Shaping a minibinder to a nonpolar surface with polar edges

How does a small protein cover a patch of leucines and alanines while accommodating the charges around it? That is the problem posed by our target, the phospholipid transport system transporter-binding protein. Its helices present nonpolar residues such as L59, A60, L63, L85 and L88, alongside polar D55, S56, D64, R68 and R71. All structures and outcomes here are computed predictions, and experiments might disagree.

The target sequence is: MSEVGTRIERVDAGRVRLGGRLGFHEAAAMAGRWRDFAADGGEIELDISGLQQVDSATLAVLLDWAARLRRAGGRLRLRGVPAGLVALAHLSDTEGLLGLEPSRGA

The starting minibinder, 76 residues long, is: MSERERKRREFARALFRVLKDFARAEGRSEEPIRESKPGVFGAIEEMSDENFRRLLRMFANDDAEEVREAARRALM

Modelled complex:
Amino acid sequence: MSEVGTRIERVDAGRVRLGGRLGFHEAAAMAGRWRDFAADGGEIELDISGLQQVDSATLAVLLDWAARLRRAGGRLRLRGVPAGLVALAHLSDTEGLLGLEPSRGA
Amino acid sequence: MSERERKRREFARALFRVLKDFARAEGRSEEPIRESKPGVFGAIEEMSDENFRRLLRMFANDDAEEVREAARRALM
Repeated sequence: MSEVGTRIERVDAGRVRLGGRLGFHEAAAMAGRWRDFAADGGEIELDISGLQQVDSATLAVLLDWAARLRRAGGRLRLRGVPAGLVALAHLSDTEGLLGLEPSRGA
Repeated sequence: MSERERKRREFARALFRVLKDFARAEGRSEEPIRESKPGVFGAIEEMSDENFRRLLRMFANDDAEEVREAARRALM
């Protein structure tokens, strides 16, 4: 299947859902999209459960978006994050940056 | 150093390098990554074996060859 890219669906004013693929091929085009979220000036809930795969390029973009939103006066809250990534974020002190509140299901 | 520690360090190095290269290539701030967050390396070293394996399974099919190979090697 050819890569369709990343789909962004605004569920409502403060909630966005990603679908499709957010890998190396999509990363450059997606990097600037944080400005779409910043237009609200507040907290954006971003659900990534619809992504086909979460990988290093995905993580890089999410960290970048979170940092840019924070500097612009907003913040990012992730939903649908795989458990392994939640554990990494919790222990690496990026949990607050990404807006994660993991329930560690041991 | 033990094999357990070596696998974790090798994977952490691969992941960190890819994340840093990505930020640099896109002209973005490396702040969340470049502060050499001992947290990322430390987190990988400190997490339980179960959580480490969960993390490795995520990256075993990563588009970045270096990360993919390090993850697969660590799973063996």

Each variant is made from the running best, initially this starting design, and compared with it. Substitutions always refer to the binder.

We begin with R54N, L55K and D63E. In helix 3, R54 grazes target G84 and L55 rests on target G84 and L88, while loop residue D63 forms a salt bridge with target R21. The predicted interface after these substitutions is much less stable, and the binder has no reliable placement. Putting lysine's charge into a nonpolar contact is a plausible cause, though the three effects cannot be separated.

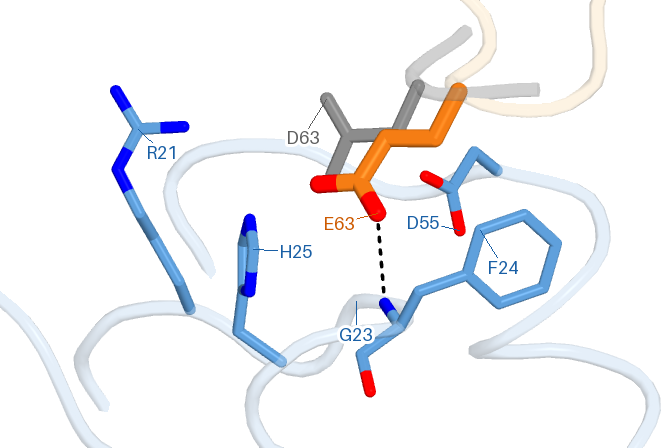
D63E near target R21 and D55, with the old side chain gray, the new one orange and target residues blue. These views use one predicted model apiece and draw its polar contacts as dashes; the text follows the consensus of the predictions, so the two can differ.

Next come I33Y, N51F and F59L. I33 in helix 2 brushes target L63; in helix 3, N51 meets target A87 and F59 lies against target D55 and S56. This variant looks like a far worse binder than the running best in the prediction. Two added rings may crowd the interface, or the lost ring may leave a gap.

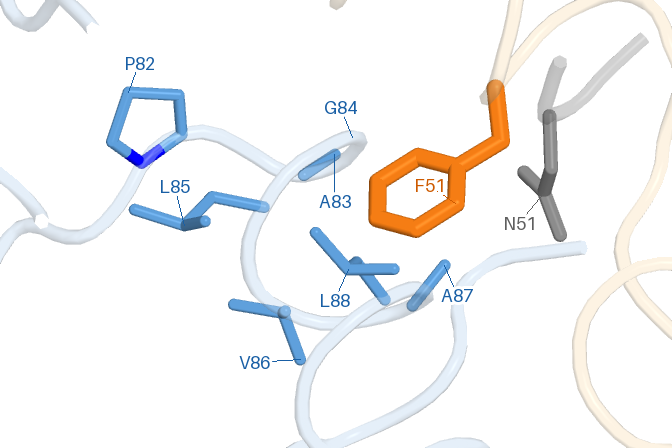
N51F beside target G84, A87 and L88.

N51E changes only the asparagine that meets target A87. Predicted affinity is up, and this becomes the running best. The glutamate keeps that contact, while target G84 trades binder L55 for binder R54. No new salt bridge appears, so the contacts leave the gain largely unexplained.

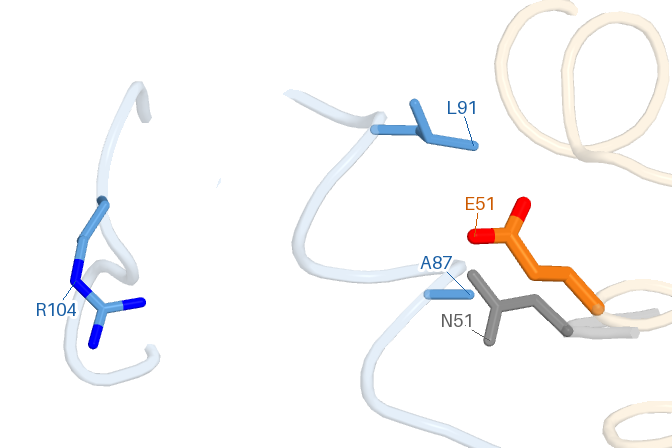
N51E with target A87, L91 and R104.

S36L enlarges a helix 2 serine that just reaches target L97. Under this substitution, computed affinity moves sharply downward, and no bound arrangement is convincing. Leucine beside leucine is chemically reasonable, so the difficulty may lie in how the surrounding binder residues accommodate it.

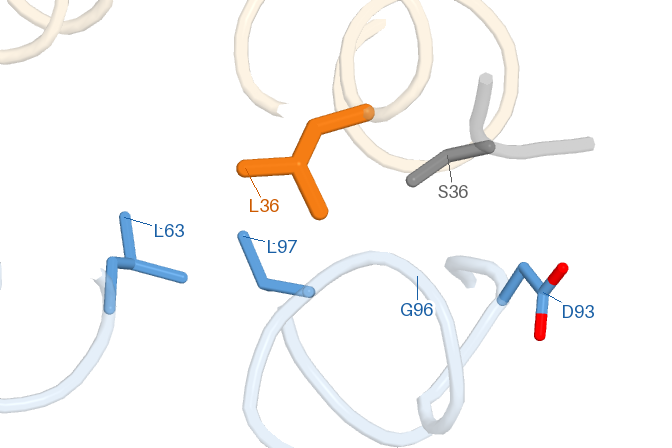
S36L near target L63 and L97.

Now take R28F, S36Q and K37Y. Loop residue R28 forms a salt bridge with target D64 but lies near the positive target R68; S36 skims target L97, and K37 has no lasting contact. The modelled interface is about as stable as before, so the running best stays. F28 lies against target A31 and D64, Q36 meets target L63 and L97, and Y37 remains unengaged. Added packing may offset the lost salt bridge.

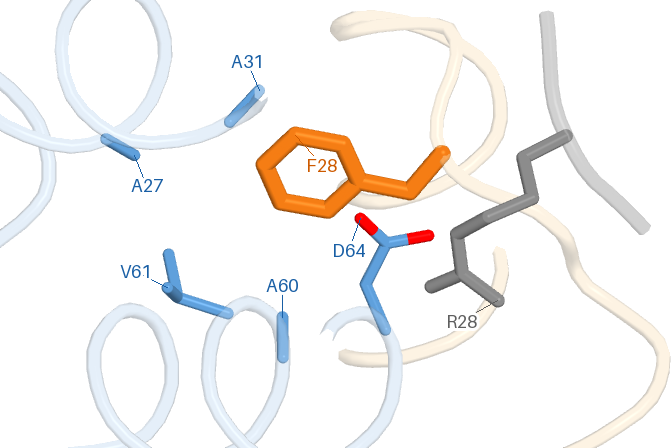
R28F with target A31 and D64.

L55F puts a ring in place of the helix 3 leucine now nestled against target L85 and L88. The variant is predicted to be a far worse binder than the running best. Both side chains are nonpolar, which suggests that size and shape matter here too.

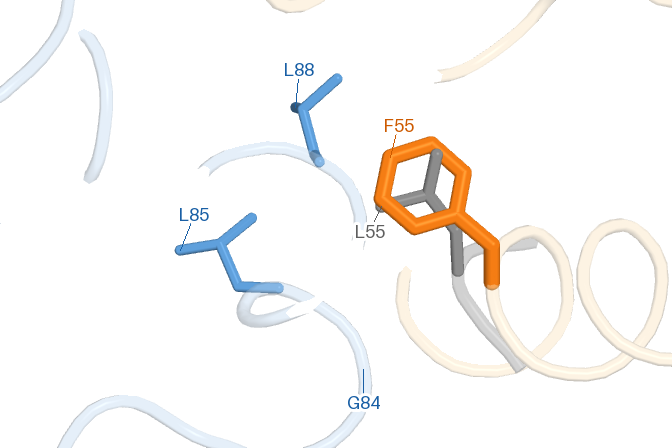
L55F beside target G84, L85 and L88.

D62S shortens a loop aspartate that sits near target D55 and hydrogen bonds to both the side chain and backbone of target S56. Expected affinity is down by a wide margin. Serine probably cannot reproduce the carboxylate's hydrogen bonds, which seem to outweigh the cost of a neighboring negative charge.

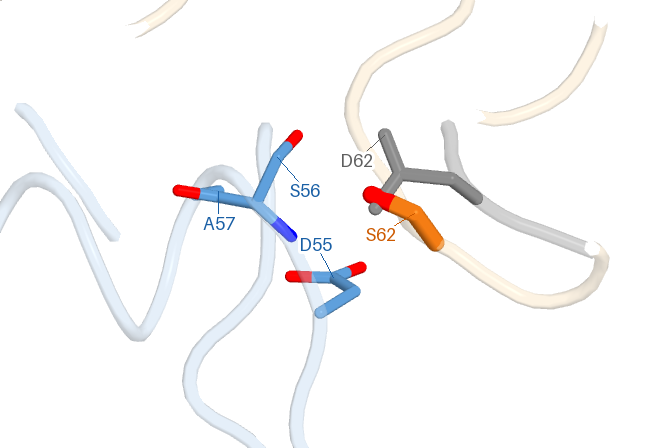
D62S with target D55, S56 and A57.

F59I replaces the helix 3 ring that covers target D55, S56 and L85. Predicted affinity falls steeply. Isoleucine is shorter and branches close to the backbone, so it probably cannot span the same surface.

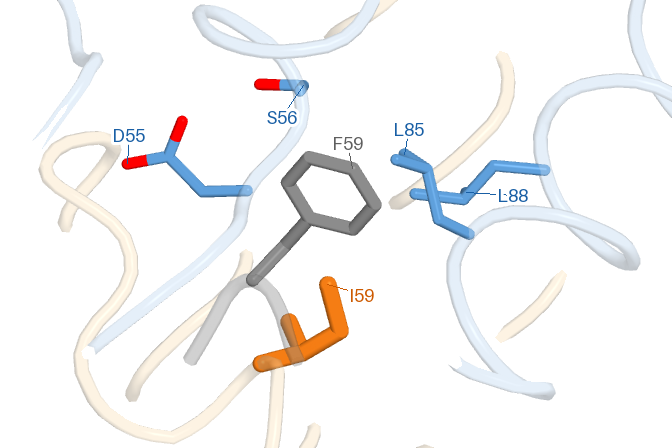
F59I near target D55, S56 and L85.

R54Y changes the helix 3 arginine lying along target A83 and G84. The computed interface is much less stable. A rigid ring may fit these small residues less well than a flexible chain does.

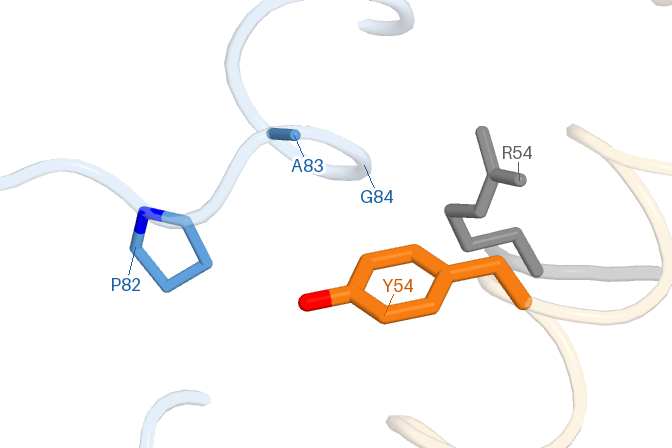
R54Y beside target P82, A83 and G84.

Consider E31Q, P32Q and F59Y together. In helix 2, E31 and P32 lightly touch target R71 and A67 respectively, while F59 covers target D55, S56 and L85. The modelled variant looks like a far worse binder. Tyrosine's hydroxyl may be hard to accommodate, but either glutamine could also contribute.

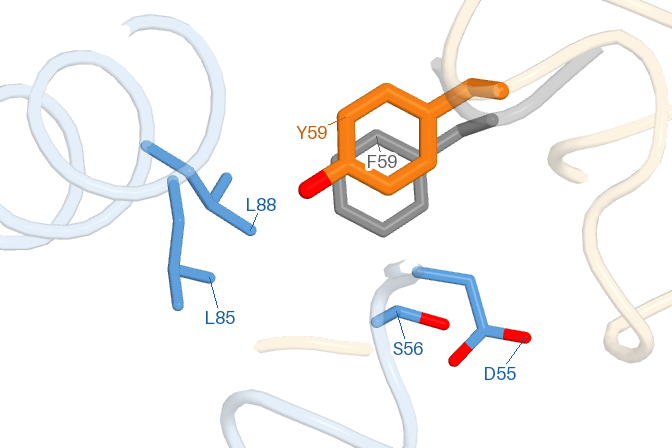
F59Y with target D55, S56 and L85.

Another variant combines E26K, V40M and M47W. E26 has no steady partner, V40 grazes target L88 and S92, and loop residue M47 rests on target A87 and L88. Predicted affinity is sharply down. Crowding around target L88 is one possible reason, although the charge reversal cannot be excluded.

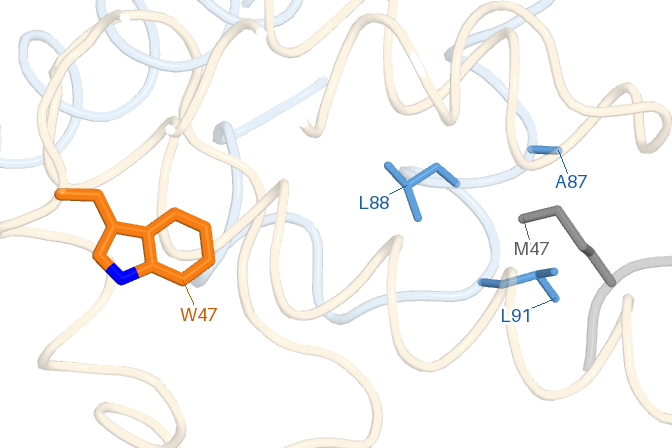
M47W near target A87, L88 and L91.

V18K replaces a helix 1 valine in light contact with target S56. Under V18K, expected affinity moves far downward. So slight a contact explains little, though a long, charged side chain may be costly to fit there.

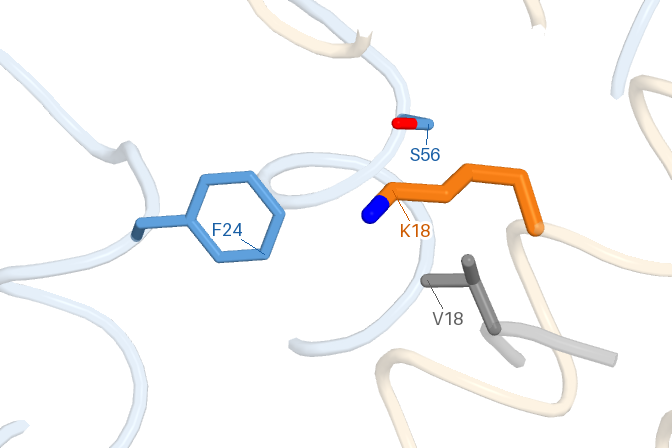
V18K beside target F24 and S56.

F22W, I44K and D62A alter three regions. F22 in helix 1 sits against target A27, A60 and V61, I44 in helix 2 brushes target L88, and D62 hydrogen bonds to target S56. The predicted interface is far less stable. Extra bulk, charge beside a leucine and lost hydrogen bonds are all plausible causes.

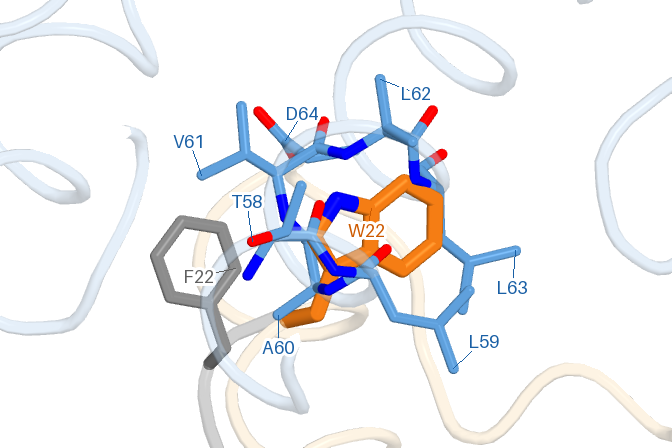
F22W with target A60, V61 and D64.

R28Q neutralizes the loop arginine paired with target D64. This looks like a much worse binder in the prediction. Losing the salt bridge is unlikely to be the whole reason, since the variant containing R28F holds level without it; glutamine may offer nothing in exchange.

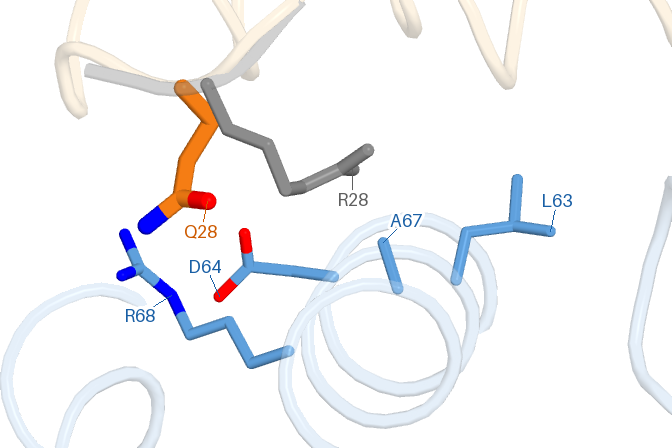
R28Q near target D64 and R68.

F22M exchanges the ring against target A27, A60 and V61 for a flexible chain. Computed affinity is down heavily. These small target residues probably leave a space that a flat ring fills better than methionine.

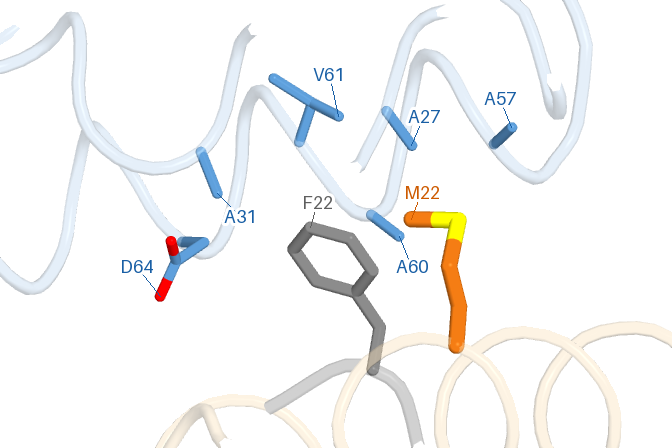
F22M among target A27, A60 and V61.

Now combine R28E, P32F and S36L. R28 pairs with target D64 near target R68, while P32 and S36 only skim target A67 and L97 respectively. Predicted affinity moves upward, and all three substitutions enter the running best. E28 forms salt bridges with target R68 and R71, despite lying near target D64. F32 rests on target L63 and A67, and L36 brushes target L63, L97 and L98. Elsewhere, binder L15 and F22 gain contacts while binder I33, A43 and R54 lose some.

Recall that S36L alone is strongly disfavored. Its new neighbors may shift the binder enough to accommodate leucine, though no single substitution can take the credit.

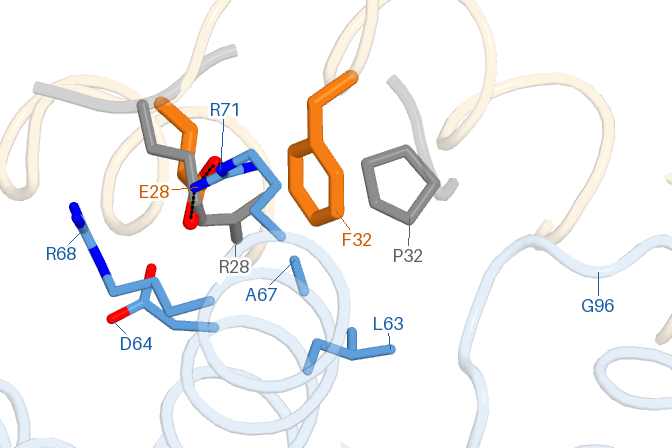
R28E and P32F with target L63, A67, R68 and R71.

P38R replaces a helix 2 proline with no persistent target contact. The modelled interface is more stable, making this the running best. R38 just reaches target E95, while binder F22 loses its contact with target A31. Charge attraction may help, as may removing proline from a helix, but no salt bridge is seen.

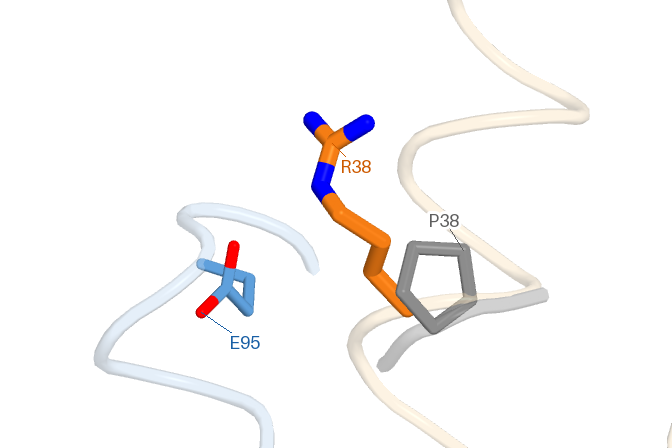
P38R near target E95.

L36I changes the branching of the helix 2 leucine that now rests on target L97. The variant is predicted to bind neither better nor worse, so leucine stays. I36 meets target L63, and binder E35 gains a salt bridge with target R70. One set of contacts seems to compensate for another.

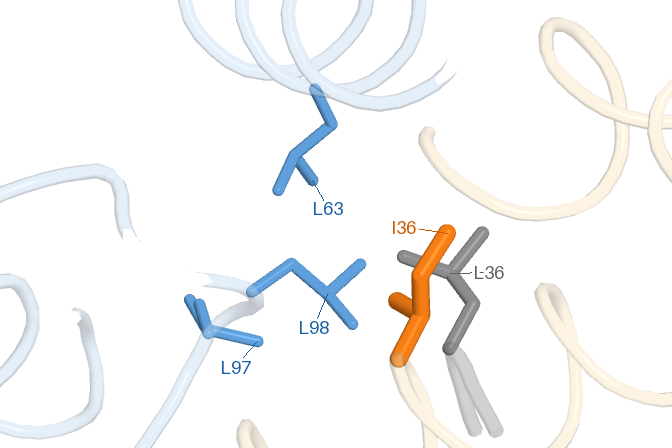
L36I beside target L63, L97 and L98.

D63Y replaces a binder loop aspartate lying near the like-charged target D55. Predicted affinity is far down, with no dependable bound arrangement. Relieving repulsion should help, so the contacts do not explain this; perhaps the loop cannot accommodate the ring.

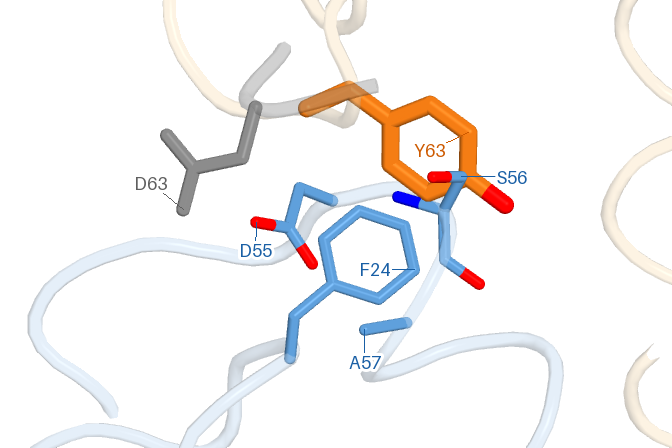
D63Y near target F24, D55 and S56.

The best design overall carries R28E, P32F, S36L, P38R and N51E. It is predicted to bind far better than the start, with a confidently modelled interface.

Its sequence is: MSERERKRREFARALFRVLKDFARAEGESEEFIRELKRGVFGAIEEMSDEEFRRLLRMFANDDAEEVREAARRALM

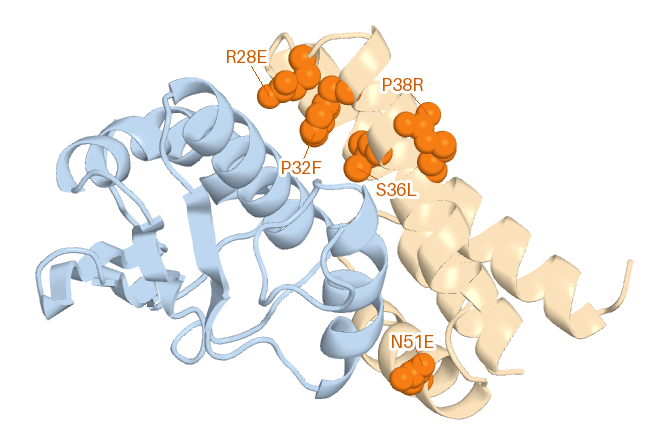
The final complex, with the target pale blue, the binder pale orange and side chains that differ from the start as orange spheres.

What does this target want from a binder? The predictions favor a closely fitted nonpolar center: binder F22 against target A27, A60 and V61, binder L55 against target L85 and L88, and binder F59 across target D55, S56 and L85. Binder L19, M47 and M58 extend this surface, though none is varied alone. They also favor aspartate at binder position 62, hydrogen bonded to target S56.

Toward the edges, the predictions favor binder E51 and R38, and the combination of E28 facing target R71 with nonpolar F32 and L36. They disfavor reshaping the central side chains, placing lysine at binder position 18, and placing tyrosine at binder position 54 or 63. Binder positions 28 and 36 accept more than one chemistry, but are best chosen together with their neighbors.